The target is a VapC family toxin of a type II toxin-antitoxin system from Lichenihabitans, possibly a single domain of the protein.

Target sequence: MKAVLIDTHALAWGLYASRRLSNVARTTIGEAENVFVSPASLYEMAHKVRLGKWPEMAPFLPNLIDELVEQGIEMVQLDAKICVLAGSMAWPHRDPFDRLLATTALSHAVPIVSADSIFDGIVSRIW

Starting nanobody, numbered sequentially along the chain: QVQLVESGGGLVQPGRSLRLSCAASGYDVSSRSSAWYRQAPGKQRELVASIRRSGSTNYADSVKGRFTISRDNGKNTVYLQMNSLKPEDTAVYYCNVGPLAYWGQGTQVTVSS

Folding the sequences together gives this model.
Amino acid sequence: MKAVLIDTHALAWGLYASRRLSNVARTTIGEAENVFVSPASLYEMAHKVRLGKWPEMAPFLPNLIDELVEQGIEMVQLDAKICVLAGSMAWPHRDPFDRLLATTALSHAVPIVSADSIFDGIVSRIW
Amino acid sequence: QVQLVESGGGLVQPGRSLRLSCAASGYDVSSRSSAWYRQAPGKQRELVASIRRSGSTNYADSVKGRFTISRDNGKNTVYLQMNSLKPEDTAVYYCNVGPLAYWGQGTQVTVSS
Repeated sequence: MKAVLIDTHALAWGLYASRRLSNVARTTIGEAENVFVSPASLYEMAHKVRLGKWPEMAPFLPNLIDELVEQGIEMVQLDAKICVLAGSMAWPHRDPFDRLLATTALSHAVPIVSADSIFDGIVSRIW
Repeated sequence: QVQLVESGGGLVQPGRSLRLSCAASGYDVSSRSSAWYRQAPGKQRELVASIRRSGSTNYADSVKGRFTISRDNGKNTVYLQMNSLKPEDTAVYYCNVGPLAYWGQGTQVTVSS
């Protein structure tokens, strides 16, 4: 497997060492040559922690960026073109984070590692 | 099936040394990065040391000069040599291989008089 983008929850479950990360997802992440994360996922995590919607993630935020760097995970750029395409994409799904992730995965021609079947038919999904 | 077996922990006096081992099966430790983390009671888990596929290493400031991460590809094992141990190094130490993918169950290190 050459490269994959991991979605926000799969990233979190990797950080927790959670059983919710499927065996296929775990193998894919461990064996991929490149593992990508979007800054949109980092924003989503921090945003939801601030709103009290994701308290389990709060302890990981202070060192998150450093930990991802040391793990060899690449934070891909969220450039202006990706943002415009995500906002414009002909996809009825309204969640802006999922739209940014889908567009990012398409732009890099990589599958997304995600438990969420909403991505099926939009990007190649591994779970 | 990937399995990680950590060993080498224990109770030691300050100033002594321990060597932690993480023996992997079902995964080639040379193929991606590996790391050691630790978690002390009531504290957040922290990265202690990492070794990349290239062999380059990085260390938390609190352990630089005292700890050394290494890898033996022939034994498929990652090591953490811990010298000049201090009471503040007391923690459960966890091996991680493959980015966020595989975690050991932890080995206790206690540094006490």

Every structure here is a model, and every gain, loss or tie is computed rather than measured.

The first candidate swaps the binder's Tyr102, in CDR3, to Thr, and is predicted to destabilize the complex severely. The tyrosine lies against Arg26 on a target helix. With threonine, the binder cannot be placed reliably, perhaps because so short a side chain cannot cover the arginine as a ring does.

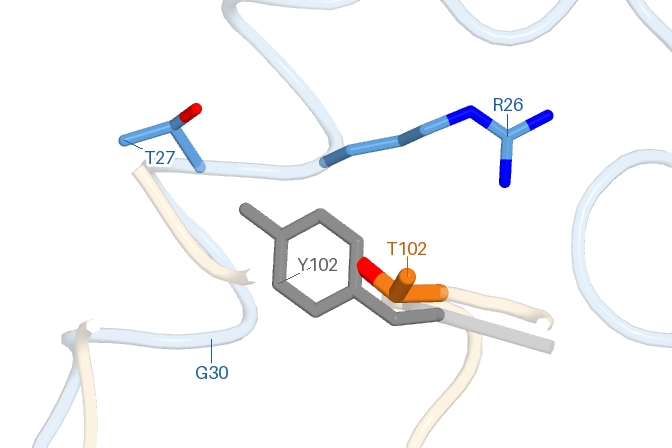
Tyr102 to Thr near target Arg26, Thr27 and Gly30, with the old side chain in gray, the new one in orange and target residues in blue. Only one of the repeated predictions is pictured each time, with dashes for its possible hydrogen bonds; a bond that most other predictions lack is treated as absent in the text.

Changing the binder's Tyr27, in CDR1, to Arg gives a candidate that is inferior by the score. The tyrosine rests on target Gly30 and hydrogen bonds to its backbone. Glycine leaves a flat patch of helix exposed, which may suit a ring better than a flexible, charged chain, although this variant's binding mode is too uncertain to tell.

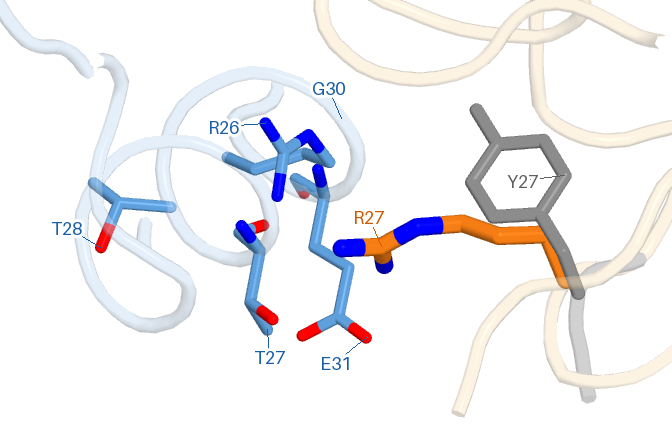
Tyr27 to Arg, overlaid on the earlier design's pose, near target Gly30 and Glu31.

With the binder's Arg32 swapped to Leu, also in CDR1, predicted affinity is much lower. The arginine hydrogen bonds to the backbone of Ala32 in a target loop. The variant has no dependable pose, but a leucine side chain cannot donate that bond, which is a plausible cause.

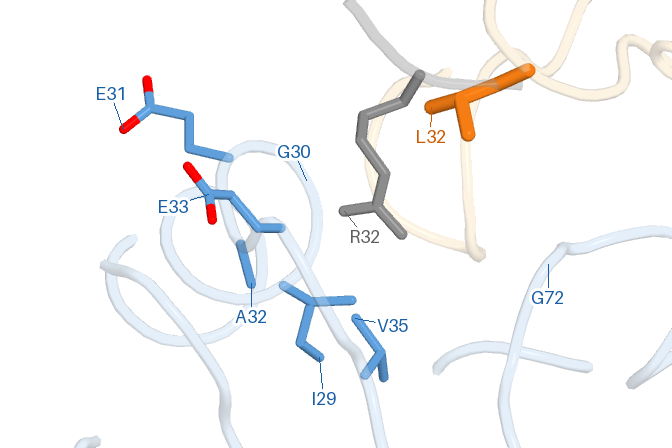
Arg32 to Leu near target Gly30, Ala32 and Gly72.

The next candidate takes the binder's Ser33, in CDR1, to Val, and is predicted to stabilize the complex. Serine hydrogen bonds to the backbone of target Gln71, whereas valine makes nonpolar contact with the same residue. Covering this surface appears to be worth more than the hydroxyl's bond. This becomes the best design so far, and Val33 is carried forward.

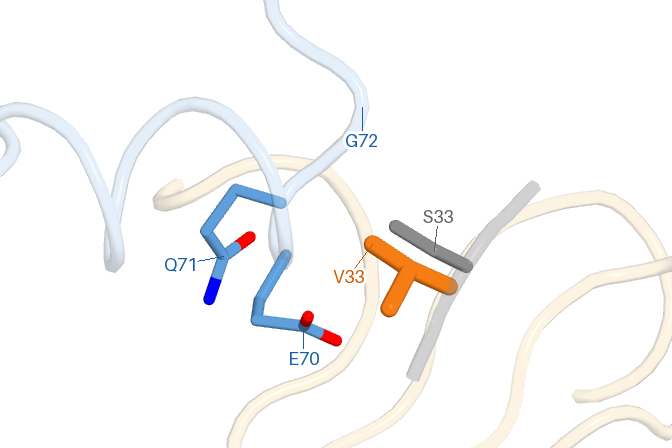
Ser33 to Val near target Glu70, Gln71 and Gly72.

Swapping the binder's Ala35, in CDR1, to Phe is far inferior by the score. Alanine only grazes target Gln71, while the ring presses against both Glu70 and Gln71. Elsewhere, binder Gln44 loses contact with target Phe60, and binder Asn58 no longer rests against Glu70. The ring probably needs more room than is available and displaces its surroundings.

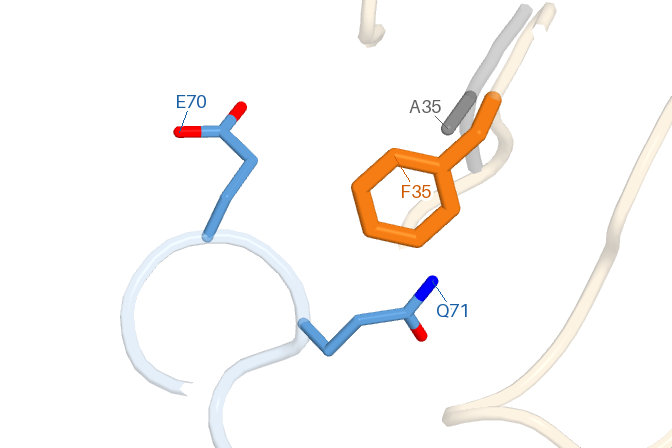
Ala35 to Phe beside target Glu70 and Gln71.

One candidate combines three binder swaps: Arg52 to Lys in CDR2, with Pro99 to Ala and Tyr102 to Phe in CDR3. Its predicted affinity is higher. Each new residue keeps its predecessor's target partner: Lys52 forms the salt bridge with Glu70, Ala99 touches Ile73, and Phe102 lies against Arg26.

The differences appear elsewhere. Binder Ala101 settles against target Arg26 and Ile29, and binder Arg32 gains a hydrogen bond to the backbone of target Gly72, although binder Gln44 leaves target Phe60. CDR3 may be seating more closely, but no single swap can take the credit. All three are kept in the best design so far.

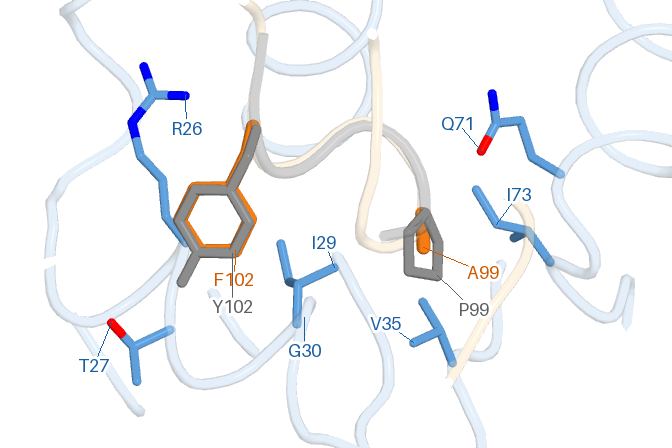
Pro99 to Ala and Tyr102 to Phe near target Arg26, Ile29 and Ile73.

Replacing the binder's Lys52 with His leaves predicted affinity about the same. The salt bridge to target Glu70 disappears, and histidine finds no lasting partner. That bridge seems to contribute little, perhaps because binder Ser50 and Asn58 already hydrogen bond to the glutamate. Lys52 stays.

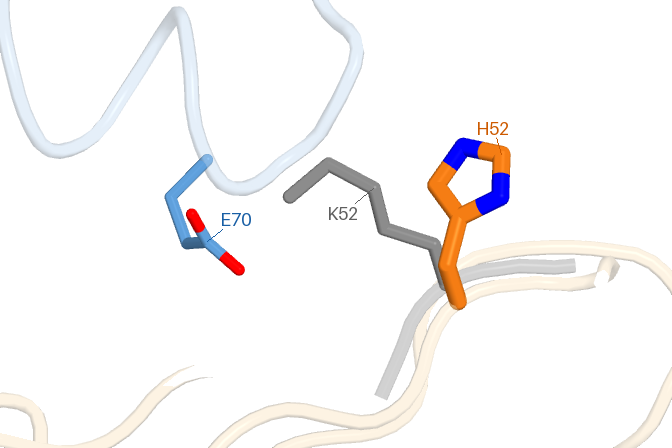
Lys52 to His near target Glu70.

The binder's Tyr27 to Met is predicted to destabilize the complex. Methionine only brushes target Gly30 and lacks the tyrosine's hydrogen bond. Binder Arg32 moves against Gly30 and gives up its bond to target Gly72, while binder Arg45 gains a salt bridge with target Glu67. A flexible nonpolar chain seems a poor substitute for a ring bearing a hydroxyl.

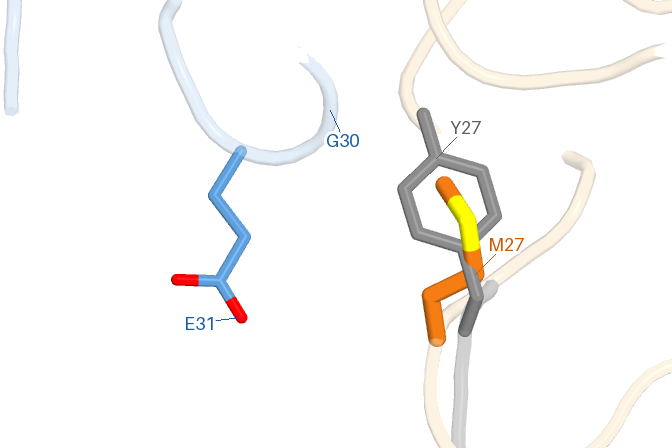
Tyr27 to Met near target Gly30 and Glu31.

For the binder's Ala35 to Tyr, predicted affinity is far lower. Unlike alanine, tyrosine leans on target Glu70 and Gln71 and hydrogen bonds to their backbone. Binder Phe102 also reaches target Gly30, but binder Tyr27 loses its hold on that glycine and binder Arg32 loses its bond to target Gly72. As with phenylalanine, bulk here seems to buy local contacts by disturbing others.

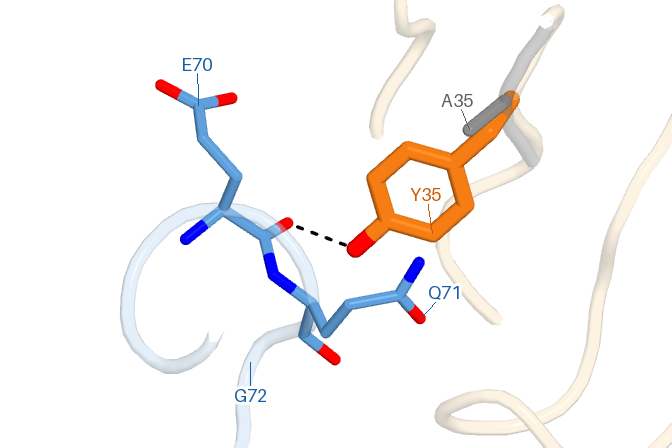
Ala35 to Tyr beside target Glu70, Gln71 and Gly72.

A candidate with the binder's Ser50 to Asn in CDR2, Ala99 to Leu and Phe102 to Tyr is predicted to destabilize the complex greatly. Asn50 still hydrogen bonds to target Glu70, and Tyr102 still lies against target Arg26. Leu99, however, contacts Val35 on a target strand in place of Ile73, and binder Leu100 also loses Ile73. The bond from binder Arg32 to target Gly72 goes too. Crowding at position 99 is plausible, but these swaps cannot be judged separately.

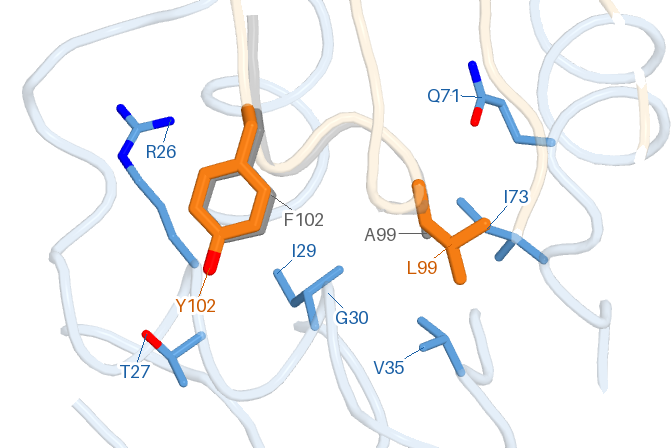
Ala99 to Leu and Phe102 to Tyr near target Arg26, Val35 and Ile73.

The binder's Tyr27 to Ser is inferior by the score. Serine keeps a hydroxyl but makes no stable contact with the target. Binder Arg32 shifts onto target Gly30, abandoning its bonds to target Ala32 and Gly72. Binder Ala99 gains a backbone bond to target Gln71, while binder Trp103 loses its bond to target Gly14. Taken with the arginine and methionine results, this suggests the position needs tyrosine's combination of flat surface and reach.

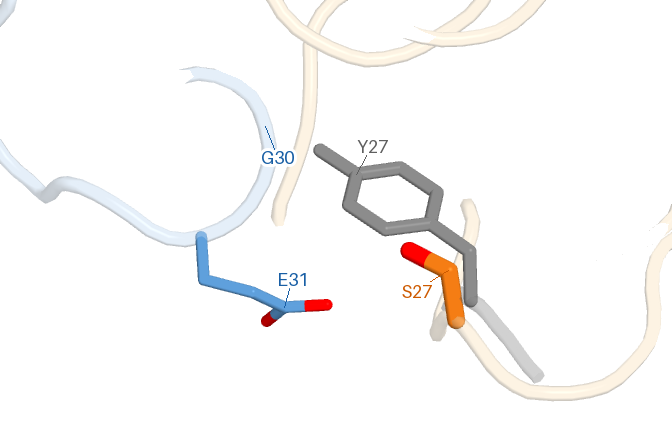
Tyr27 to Ser near target Gly30 and Glu31.

Predicted affinity is lower when the binder's Ala101, in CDR3, is swapped to Glu. Glutamate keeps alanine's contacts with target Arg26 and Ile29, reaches Gly30 and forms a salt bridge with Arg26, but the backbone hydrogen bond to that arginine is gone. Binder Phe102 picks up target Thr27 and Gly30, while binder Tyr27 leaves Gly30 and binder Arg32 trades target Ala32 for Gln71. The charge pair apparently fails to repay this rearrangement.

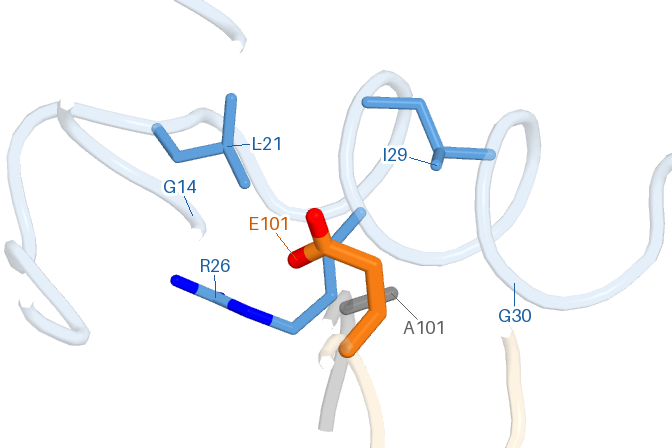
Ala101 to Glu near target Arg26, Ile29 and Gly30.

Swapping the binder's Asn58 to Tyr in CDR2, together with Leu100 to Tyr and Phe102 to Met in CDR3, is far inferior by the score. Tyr58 touches target Glu70 without asparagine's hydrogen bond, and Met102 stays against target Arg26. Tyr100 occupies the leucine's site and extends to bond with target Glu67, but lacks the backbone bond to target Gln71. Binder Tyr37 loses Glu67, and binder Lys52 loses its salt bridge. The larger Tyr100 may displace Tyr37, though any of the swaps could contribute to the loss.

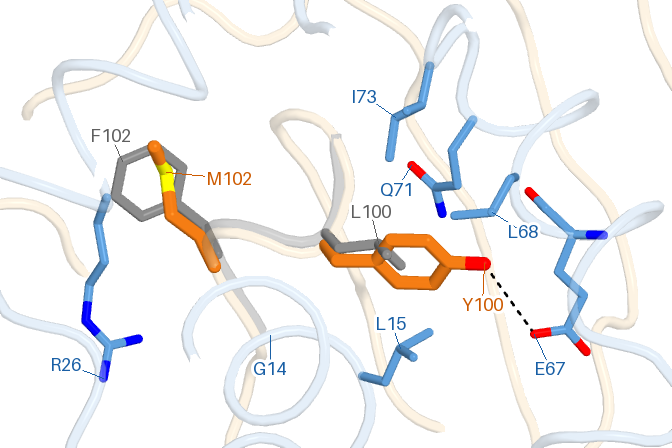
Leu100 to Tyr and Phe102 to Met near target Leu15, Arg26, Glu67 and Gln71.

With the binder's Arg32 to Tyr, Ala35 to Glu and Phe102 to Leu, predicted affinity is again much lower. The swaps remove the arginine that bonds to target Ala32 and Gly72, put an acid near target Glu70 and Gln71, and take the ring away from target Arg26. Each is a possible liability, but the model yields no trustworthy arrangement, so contacts cannot settle the cause.

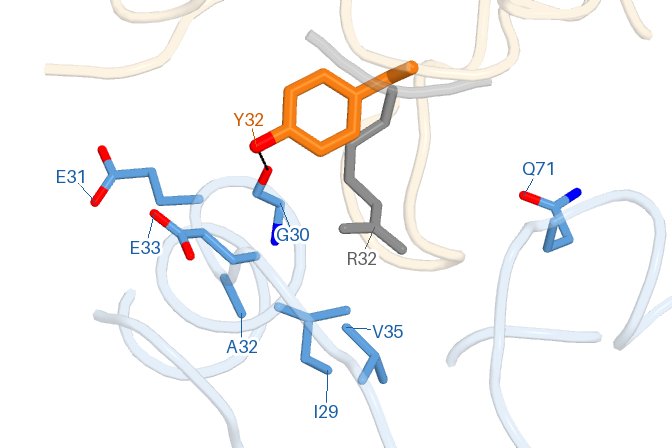
Arg32 to Tyr near target Gly30, Ala32 and Glu33.

The binder's Leu100 to Gly, made alone, is predicted to destabilize the complex sharply. Leucine nestles among target Gly14, Leu15, Gln71 and Ile73, and its backbone hydrogen bonds to Gln71. With glycine, the binder's position becomes uncertain. Emptying this largely nonpolar site while making the loop more flexible probably removes a central anchor.

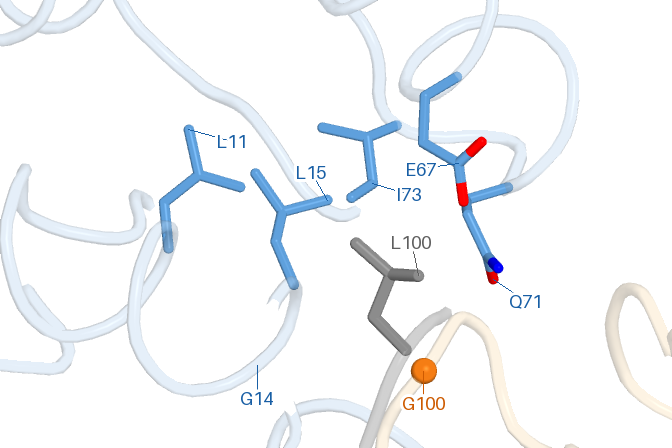
Leu100 to Gly among target Gly14, Leu15, Gln71 and Ile73.

A candidate with the binder's Gly98, in CDR3, swapped to Arg is far inferior by the score. Glycine only skims target Ile29 and Gly30. Arginine lies against Gly30, while binder Tyr27 loses both its contact and its hydrogen bond there, and binder Arg32 loses target Gly72. The new side chain likely competes for space that the tyrosine uses better.

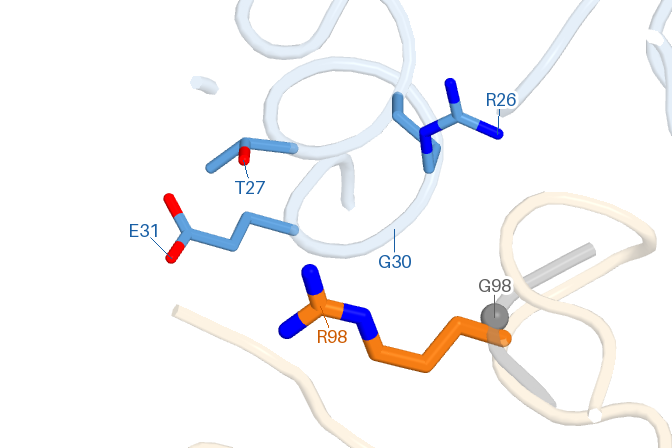
Gly98 to Arg near target Arg26, Gly30 and Glu31.

Taking the binder's Ala99 to Ile lowers predicted affinity. Isoleucine keeps the contact with target Ile73 and adds target Ile29 and Val35, a seemingly good hydrophobic match. Yet binder Leu100 loses Ile73, and binder Arg32 and Trp103 lose their bonds to target Gly72 and Gly14, respectively. This echoes the Leu99 candidate and suggests that extra bulk here unseats the neighboring leucine.

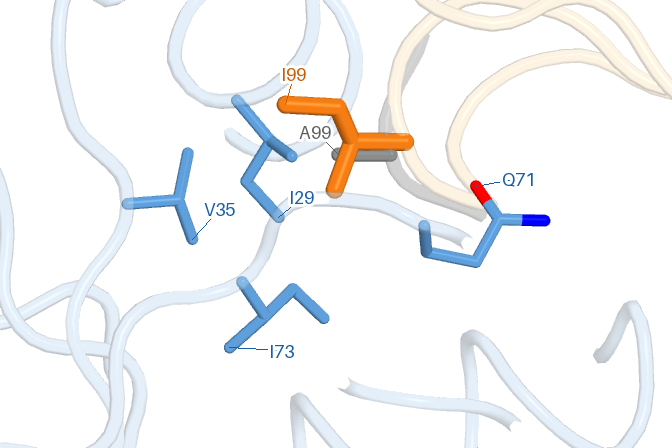
Ala99 to Ile near target Ile29, Val35 and Ile73.

The binder's Arg32 to Lys is superior by the score. Lysine keeps the hydrogen bond to the backbone of target Ala32, drops the one to target Gly72, and lies against target Gly30. Its slimmer chain may fit this surface better while still offering the charged donor that leucine lacks. The swap is kept.

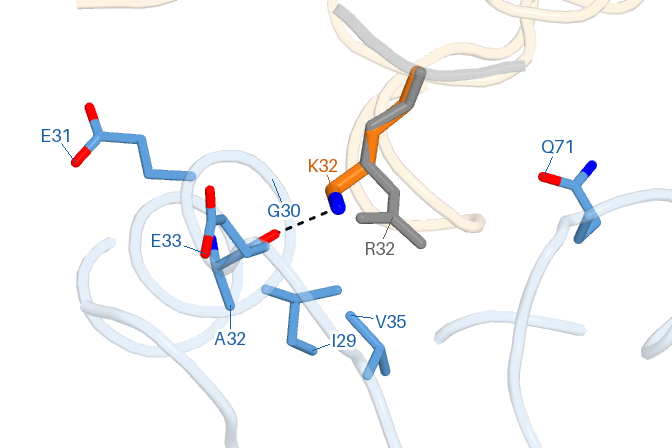
Arg32 to Lys near target Gly30, Ala32 and Glu33.

This candidate is the best design overall, carrying Arg32 to Lys, Ser33 to Val, Arg52 to Lys, Pro99 to Ala and Tyr102 to Phe. Its predicted affinity is much higher than that of the starting nanobody, and its interface is modelled with confidence.

Final sequence: QVQLVESGGGLVQPGRSLRLSCAASGYDVSSKVSAWYRQAPGKQRELVASIKRSGSTNYADSVKGRFTISRDNGKNTVYLQMNSLKPEDTAVYYCNVGALAFWGQGTQVTVSS

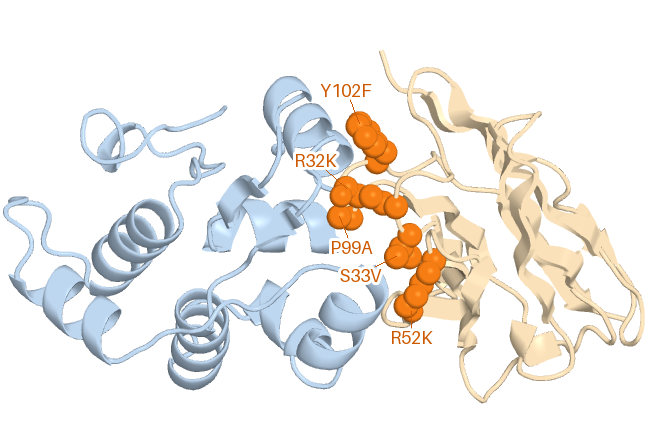
The whole final complex, with the target in pale blue, the binder in pale orange and side chains that differ from the start as orange spheres.

Against this target, the predictions favor a leucine at binder position 100, seated among target Gly14, Leu15, Gln71 and Ile73, with small residues around it: Gly98, Ala99 and Ala101. Along the target helix bearing Arg26 and Gly30, they favor an aromatic ring at binder position 102 and tyrosine at 27. Binder position 32 does best with a long, positively charged donor for the backbone of target Ala32, lysine ahead of arginine, and position 33 with valine against target Gln71.

The modelled interface also has target Glu67, Glu70 and Gln71 met by hydrogen bonds from binder Tyr37, Ser50, Asn58 and Asn96. None of these was varied alone, and the nearby salt bridge from binder position 52 appears dispensable. The predictions argue against rings at binder position 35, bulky side chains at 98 and 99, glutamate at 101, and stripping down the side chains at 27, 100 or 102. Throughout, they favor a modest side chain that leaves its neighbors in place over a larger one that adds contacts at their expense.